Researcher: The site on this AcrR family transcriptional regulator from Cellulomonas mixes greasy side chains with arginines, so a binder has to cover nonpolar surface while accommodating positive charge. Our starting point is a 64-residue minibinder.

Target: MTSSDGRSLRAQGTRARIAEAATRLFLDDGYGPTTITAVGRAAGVGVQTVYYSYPSKSDILVGCLDHAVDGADRRDAAPDLAEQPWVRAVVAEADPARRVFLHARGAAELLGRAAAVQDLVRAHAVGDPVLHAAWERDEARRRAVHRLLVEACERDGVLRAGLDVEQATDLVTLVLGPEPWNALVRRGGWSALAWVRWAHRTLLADLVPSRWEPDA

Starting binder: MDDAVSKLSDEQKEELKAIIEQLRKAKASGEDSEEVKYELFDFLLKHLGDSDAAWDAFDSIVKR

Backbone model:
Amino acid sequence: MTSSDGRSLRAQGTRARIAEAATRLFLDDGYGPTTITAVGRAAGVGVQTVYYSYPSKSDILVGCLDHAVDGADRRDAAPDLAEQPWVRAVVAEADPARRVFLHARGAAELLGRAAAVQDLVRAHAVGDPVLHAAWERDEARRRAVHRLLVEACERDGVLRAGLDVEQATDLVTLVLGPEPWNALVRRGGWSALAWVRWAHRTLLADLVPSRWEPDA
Amino acid sequence: MDDAVSKLSDEQKEELKAIIEQLRKAKASGEDSEEVKYELFDFLLKHLGDSDAAWDAFDSIVKR
């Protein structure tokens, strides 16, 4: 093990600790009032270490978003969400009702980790080019995963007539977005299961014909 | 509800019984049973073939 390998692993761990501490402060105290000094103190590092990891407060919030979505802050590349095992299971599932359930369940796991931070990024994106770009990248990444569900349905001939892939992807992206999750689960007191049941029913009704027969 | 579940094979009924026992144990211990509930619904959906029937059976079982 070379010292450069150890420094890289320590840097990844330091970025994750900063993102975790910053997430708590941003959600508990608000984005505006939270200072970089407070983040450093909460993460157990000096202010200069925070700046080395994240050049600005906006960059810290982007790091929080990436950490929440990916499960780790990564300097070199974000993981491809499409390669996650649960996404592969969705694409491989032949039964459309089960496929939609698996997708809603996987979305709920991501939203449980990320939806509050996604809300913060969106709320502060106006007038902040760094946060605006992060919001657009996050939305595009989420949309790409939802498109895989839709394309699997279209490939199998089970997508509702009159609905093209772009429109269906819009519907999935809306229903499984952070806004309904934050409204129903975070603020509305719904369990994750209750949200999944609603999402499953809603998406099935809009995407899949009610009378589809697999071998007909 | 009992009509839909009655059509399961003996092996499927044993698997269902095991999932229900996991729910019972989680409820008795006060543990979060959400993951077991997802497993229950996935099992019902896979073997009943109709989402409304699966949610109805799920509700019947969870309320016991």

Modeller: No measured affinities lie behind what follows; the structures and outcomes are all predictions. The binder meets a mostly helical target surface with its third and fourth helices. Every change is to the binder, and each variant is built on the running best and compared with it.

Researcher: How would D59E change the interaction with the target?

Modeller: It likely wouldn't change it. On helix 4, either acid forms a salt bridge with target R197. The longer glutamate also rests against that arginine, while binder E34 loses a backbone hydrogen bond to the target. The starting design stays.

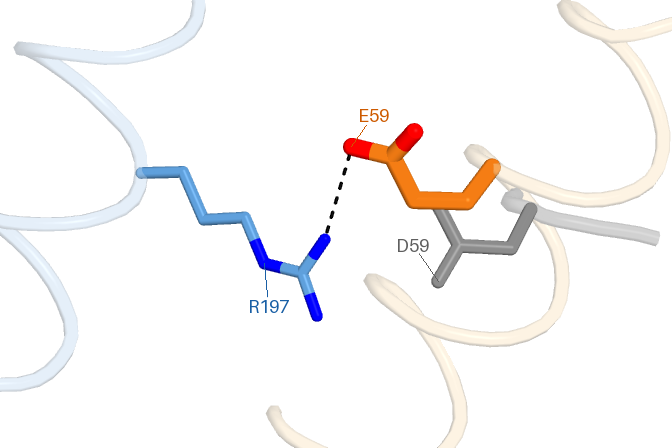
D59E beside target R197, with the old side chain gray, the new one orange and the target blue. In every panel, a dashed line is a polar contact in that particular model; some don't hold up in repeat predictions, and the text doesn't count them.

Researcher: How does binding shift, if at all, with K37I+W55Q?

Modeller: It is predicted to shift sharply downward. On helix 3, I37 touches target L193 just as lysine did. On helix 4, W55 lay against target R197 and hydrogen-bonded to H200; glutamine bonds to R197 and R201 instead. Those bonds may be poor compensation for a broad ring, though both changes could contribute.

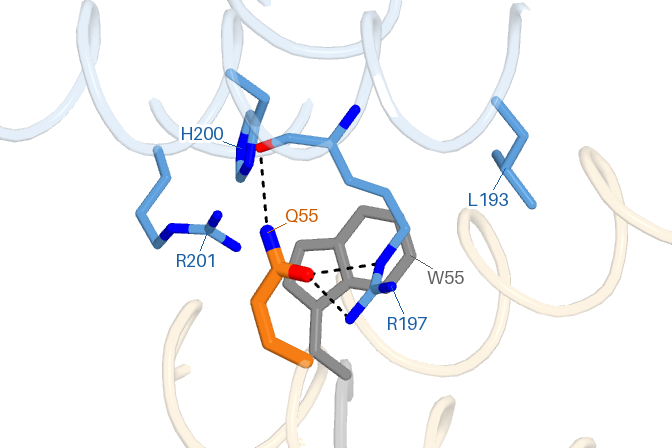
W55Q with target L193, R197, H200 and R201.

Researcher: Is E34A+E35D+K37L beneficial, detrimental or neutral?

Modeller: Neutral, by prediction. Along helix 3, A34 gives up glutamate's packing and backbone hydrogen bond with target L193, D35 keeps the salt bridge to target R105, and L37 still touches L193. The contacts at 34 therefore look dispensable here.

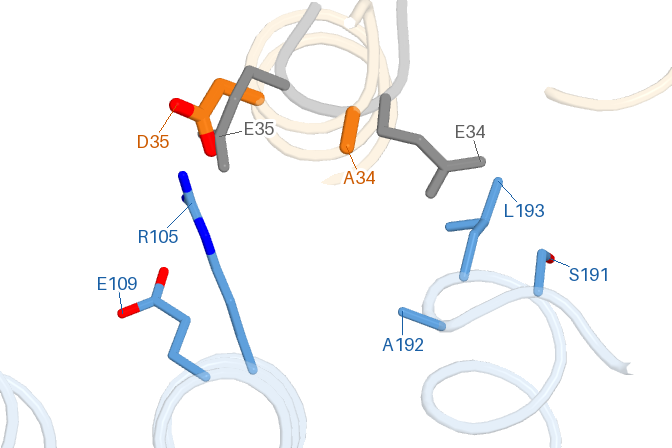
E35D and E34A with target R105, E109, S191, A192 and L193.

Researcher: Does G49K+S51A make the binder stickier?

Modeller: Yes, it is predicted to be stickier, and it becomes the running best. Position 49, in the loop before helix 4, has no lasting target contact either way, and 51 only grazes target A97, H200 and L204. The contacts don't explain the gain. Alanine might stabilize helix 4, but the two changes aren't separated.

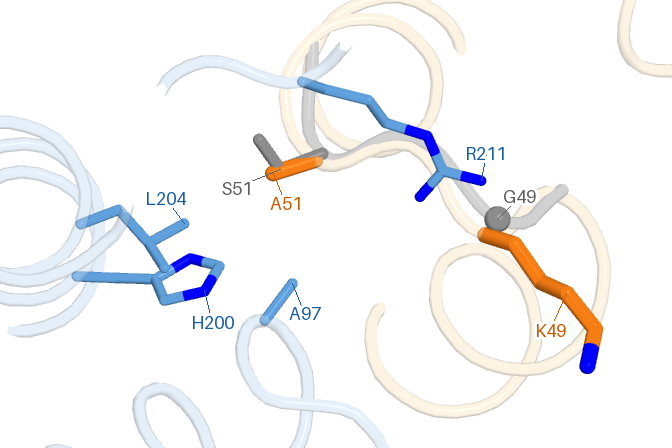
S51A and G49K with target A97, H200, L204 and R211.

Researcher: Is K49Q+A51Y stronger or weaker?

Modeller: Weaker, in the prediction. Q49 stays clear of the target, while Y51 now presses against target H200, R201 and L204. More contact need not mean a better fit, and the ring may crowd a spot that suits alanine.

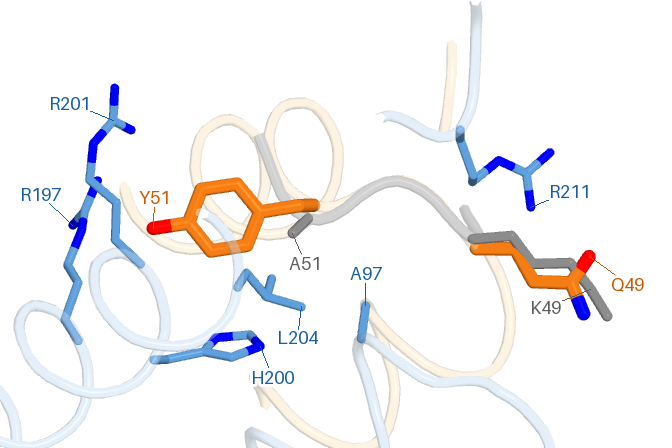
A51Y and K49Q with target A97, R197, H200, R201, L204 and R211.

Researcher: What would K49R do to the interaction?

Modeller: It is expected to leave it about the same. Arginine keeps the loop's positive charge and only brushes target D95, so lysine stays.

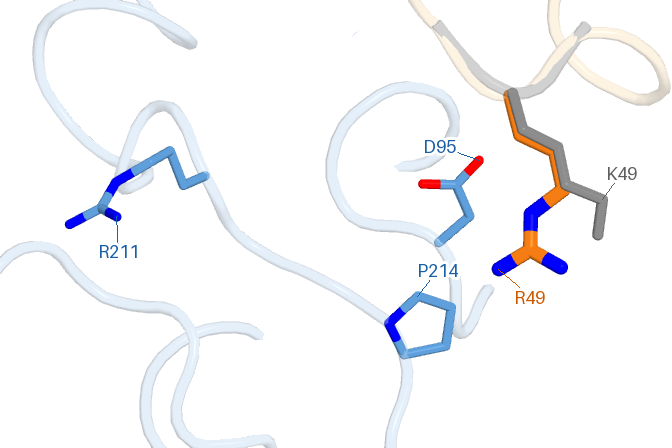
K49R with target D95, R211 and P214.

Researcher: Which way does binding move with E34D+L45F+K49I?

Modeller: Steeply downward, as modelled. D34 skims the target much as glutamate does in this design, and I49 makes no steady contact. On helix 3, L45 sat against target A97, R98 and F101; phenylalanine trades F101 for H200, and binder D42 also loses F101. Excess bulk at 45 is a plausible cause, though not an isolated one.

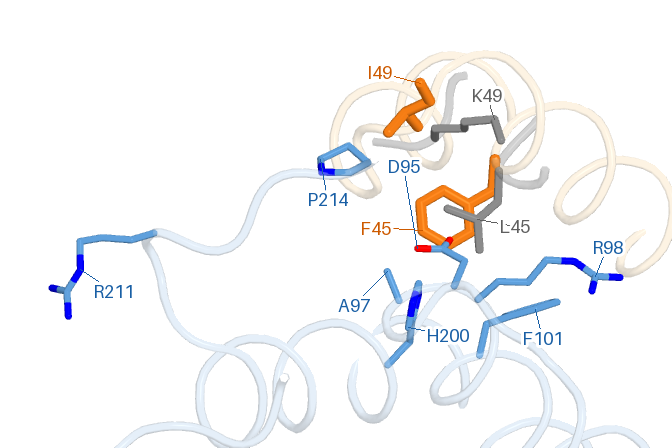
L45F and K49I with target D95, A97, R98, F101, H200, R211 and P214.

Researcher: Which label fits Y38F: beneficial, detrimental or neutral?

Modeller: Beneficial, by prediction, and it joins the running best. Either ring, in the middle of helix 3, lies against target F101, R105, L193 and V196. Only the hydroxyl is gone, which suggests that it cost something to bury it without a hydrogen bond in this largely nonpolar patch.

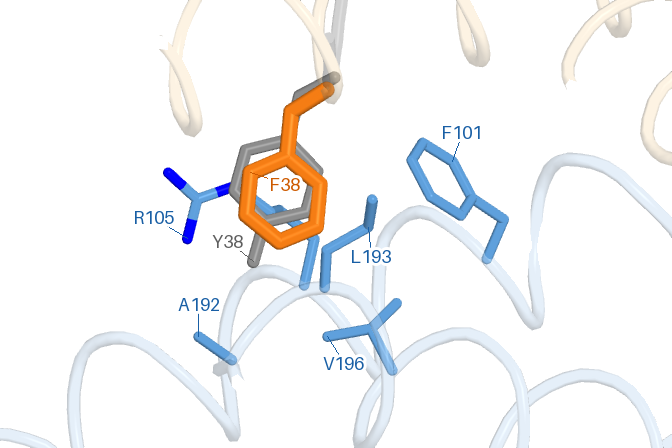
Y38F with target F101, R105, A192, L193 and V196.

Researcher: Is the binder stickier with E34F+F38L+F41L?

Modeller: No, about equally sticky in the model. F34 replaces backbone hydrogen bonds to target A192 and L193 with packing on them. L38 keeps target F101 and R105 but loses L193 and V196, and L41, also on helix 3, keeps F101 but loses H200. The new ring may offset the smaller leucines. The running best stands.

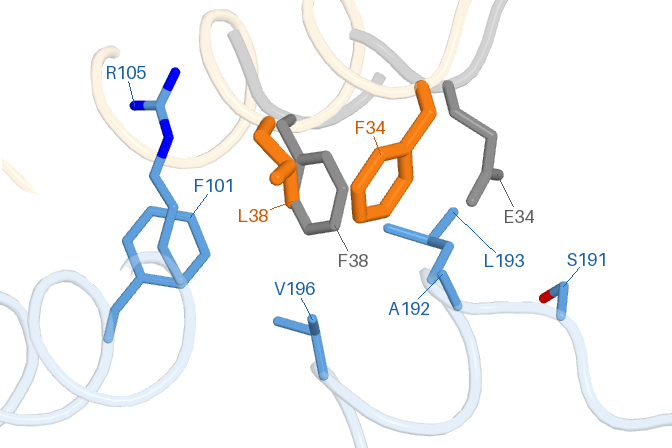
F38L and E34F with target F101, R105, S191, A192, L193 and V196.

Researcher: Stronger or weaker with A18K?

Modeller: Neither; predicted binding is about equal, and the change isn't kept. Position 18 is on helix 2, where neither side chain engages the target.

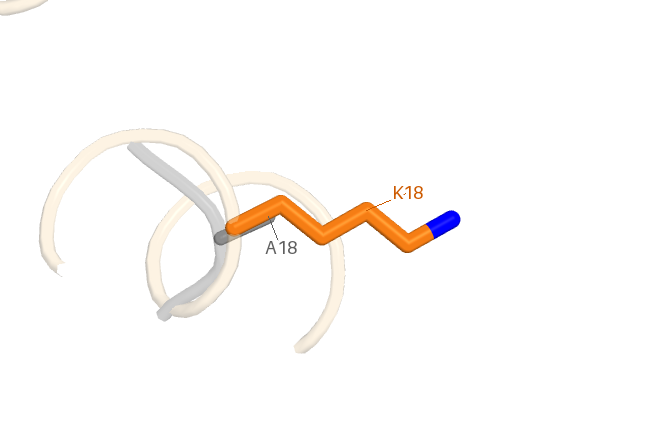
A18K, with no target residue near enough to draw.

Researcher: How would F38L+L45F affect the interaction?

Modeller: It would greatly weaken it, the prediction says. L38 retains phenylalanine's target partners. F45 adds target H200 to those of leucine, while binder W55 loses its hydrogen bond to that histidine. Since F38L was tolerated in another combination, suspicion falls on the ring at 45.

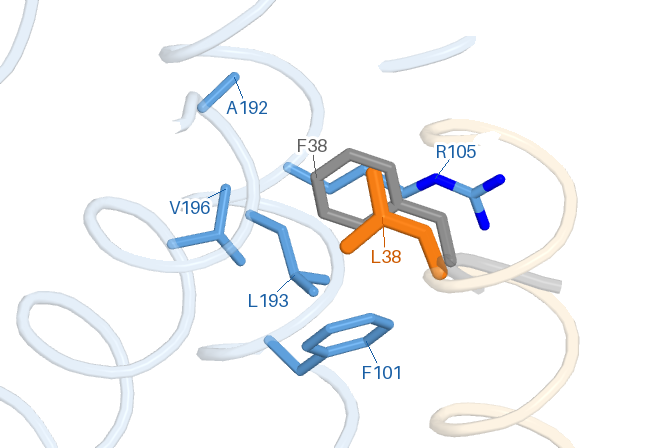
F38L with target F101, R105, A192, L193 and V196.

Researcher: Does binding shift with E35L+L45F?

Modeller: Predicted binding falls a long way. L35 abandons the salt bridge to target R105, and F45 again reaches target H200. Binder W55 keeps its hydrogen bond this time, so losing that bond can't be the whole explanation. Every variant with F45 has fared badly, which points to crowding, although each carries other changes.

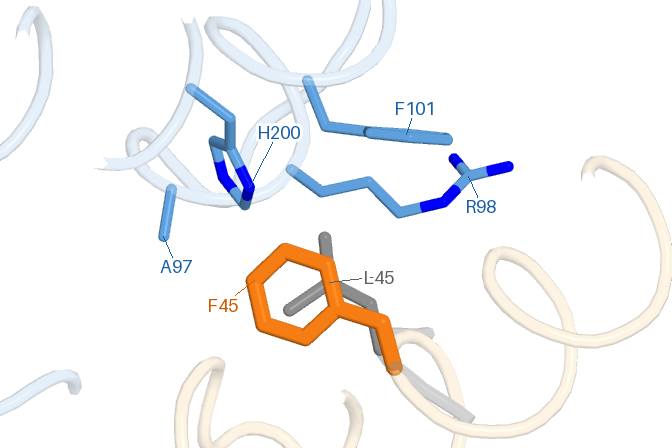
L45F with target A97, R98, F101 and H200.

Researcher: Would you call W55Q+D56G beneficial, detrimental or neutral?

Modeller: Detrimental, as computed. Q55 again hydrogen-bonds to target R197 and R201 but not H200, and binder L45 slips off target A97 and R98. G56 removes an acid that only grazed target R201, and glycine may loosen helix 4, so the loss can't be assigned to either change alone.

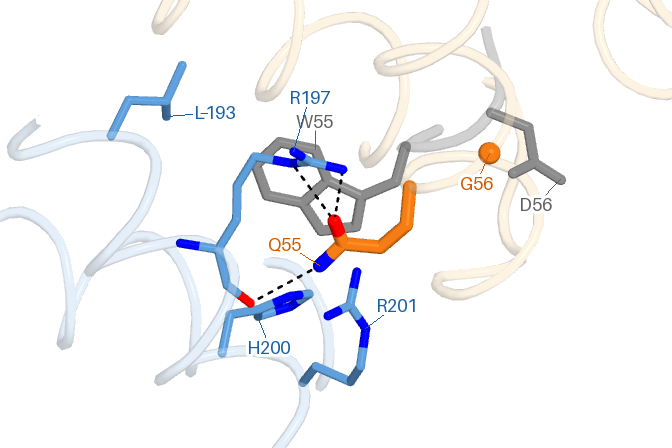
W55Q and D56G with target L193, R197, H200 and R201.

Researcher: Does F38S+F41Y+W55E make it stickier?

Modeller: No, it is modelled as less sticky. S38 hydrogen-bonds to target R105, Y41 adds a bond to target H200, and E55 forms a salt bridge with target R197. But the packing of F38 and W55 is gone, as is binder E35's bridge to R105. Polar pairings apparently can't replace those rings.

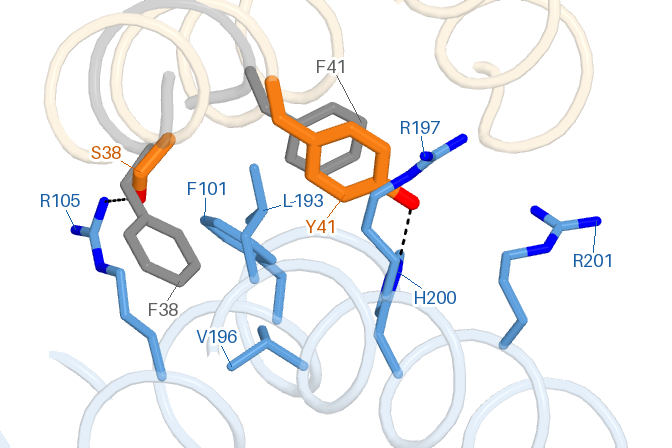
F38S and F41Y with target F101, R105, L193, V196, R197, H200 and R201.

Researcher: Pick a word for E34L+A51T+D59M: stronger or weaker?

Modeller: Weaker is the prediction. L34 swaps backbone hydrogen bonds for packing on target L193, T51 leans on target L204, and M59 gives up the salt bridge to target R197. Position 34 has tolerated other replacements, so the lost charge pair or the branched threonine in helix 4 seems more likely responsible.

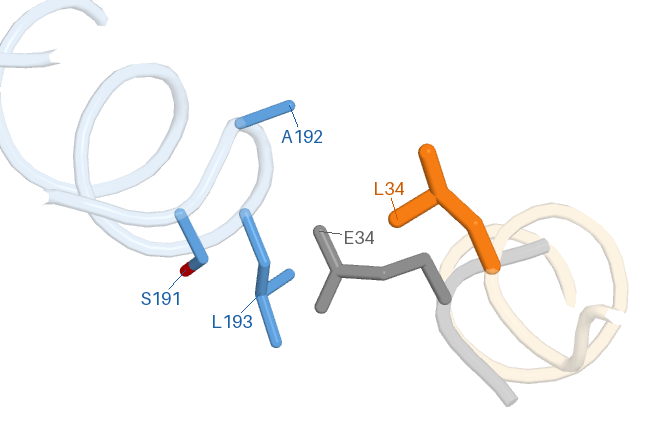
E34L with target S191, A192 and L193.

Researcher: How would A18K+E21A+L45V alter the interaction?

Modeller: It is predicted to strengthen it, and all three changes enter the running best. Positions 18 and 21, on helix 2, remain away from the target. V45 keeps target A97 and R98 but lets go of F101, while binder E34 gains packing on target A192 and L193, and binder K49 on target D95. A smaller residue at 45 may let helix 3 settle closer. A18K alone was neutral, but E21A could contribute by removing negative charge or favoring the helix.

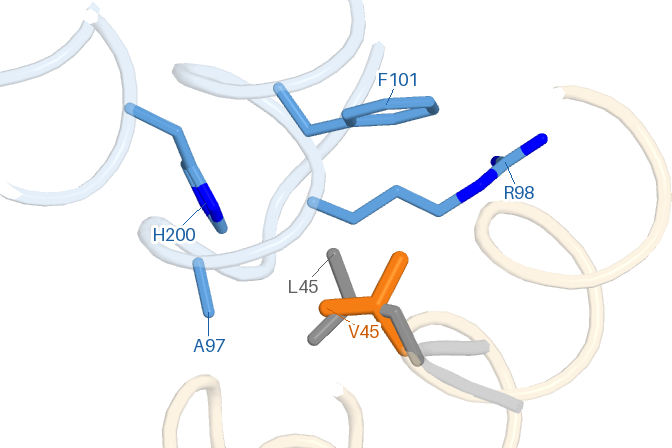
L45V with target A97, R98, F101 and H200.

Researcher: How does binding shift with W55F?

Modeller: Far downward, in the prediction. Phenylalanine still lies against target R197 and also reaches R201, but it lacks tryptophan's ring NH and cannot hydrogen-bond to target H200. This single change shows that being aromatic isn't enough; tryptophan's size and its donor probably both matter.

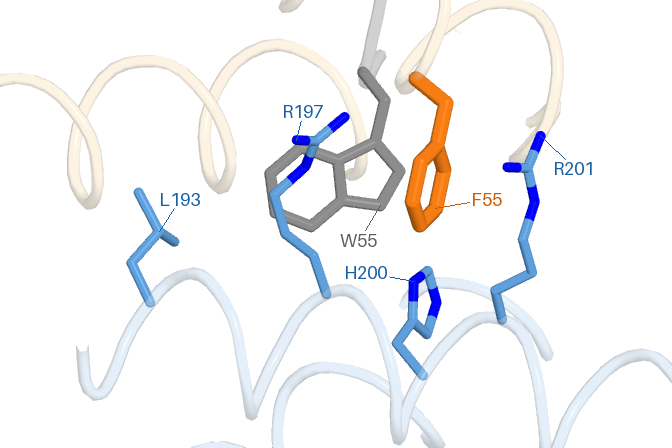
W55F with target L193, R197, H200 and R201.

Researcher: Beneficial, detrimental or neutral for V45E+D52L?

Modeller: Strongly detrimental, by prediction. E45 gains a salt bridge with target R98 but loses A97 and sits near the like charge of target D95. Binder F38 loses target F101, and binder K49 loses D95. On helix 4, L52 drops aspartate's faint contact with target R201. Repulsion and the cost of burying a charge at 45 may outweigh the bridge, though D52L could share the blame.

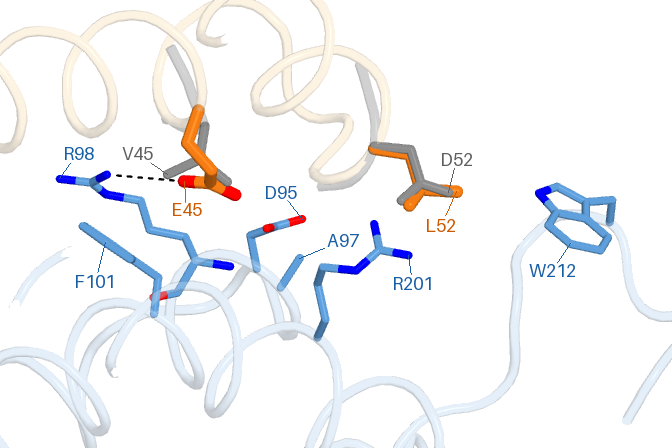
V45E and D52L with target D95, A97, R98, F101, R201 and W212.

Researcher: Which design comes out best overall?

Modeller: The one carrying A18K+E21A+Y38F+L45V+G49K+S51A. It is predicted to bind far better than the start, and its modelled interface is confident.

Final binder: MDDAVSKLSDEQKEELKKIIAQLRKAKASGEDSEEVKFELFDFLVKHLKDADAAWDAFDSIVKR

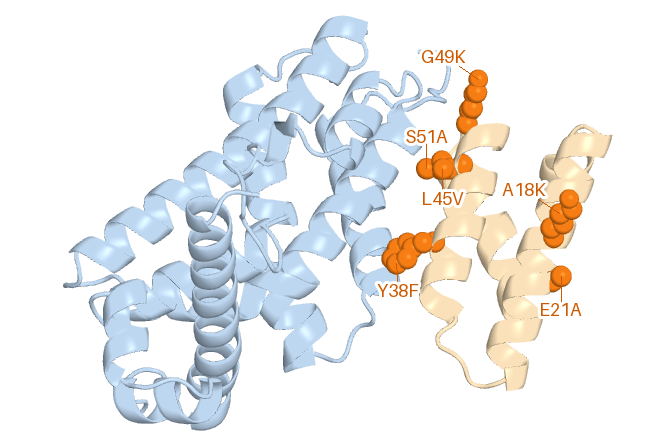
The whole final complex, with the target pale blue, the binder pale orange and side chains that differ from the start as orange spheres.

Researcher: What does this target want from a binder?

Modeller: The predictions favor a nonpolar center on helix 3, with F38 over target F101, L193 and V196, F41 against F101 and H200, and a modest side chain such as valine at 45 beside A97 and R98. On helix 4 they favor tryptophan at 55, lying along target R197 and bonding to H200, with F58 on L193 and alanine at 51.

Around that center, binder acids pair with target arginines: 35 with R105, 42 with R98 and 59 with R197, although D42 and F58 are never varied. Aspartate or glutamate serves at 35 and 59, lysine or arginine serves at 49, and 34 looks permissive.

The predictions argue against replacing W55 or restoring the hydroxyl at 38. With less certainty, since these come in combinations, they disfavor a ring or an acid at 45, bulk at 51, and trading nonpolar packing for extra polar bonds.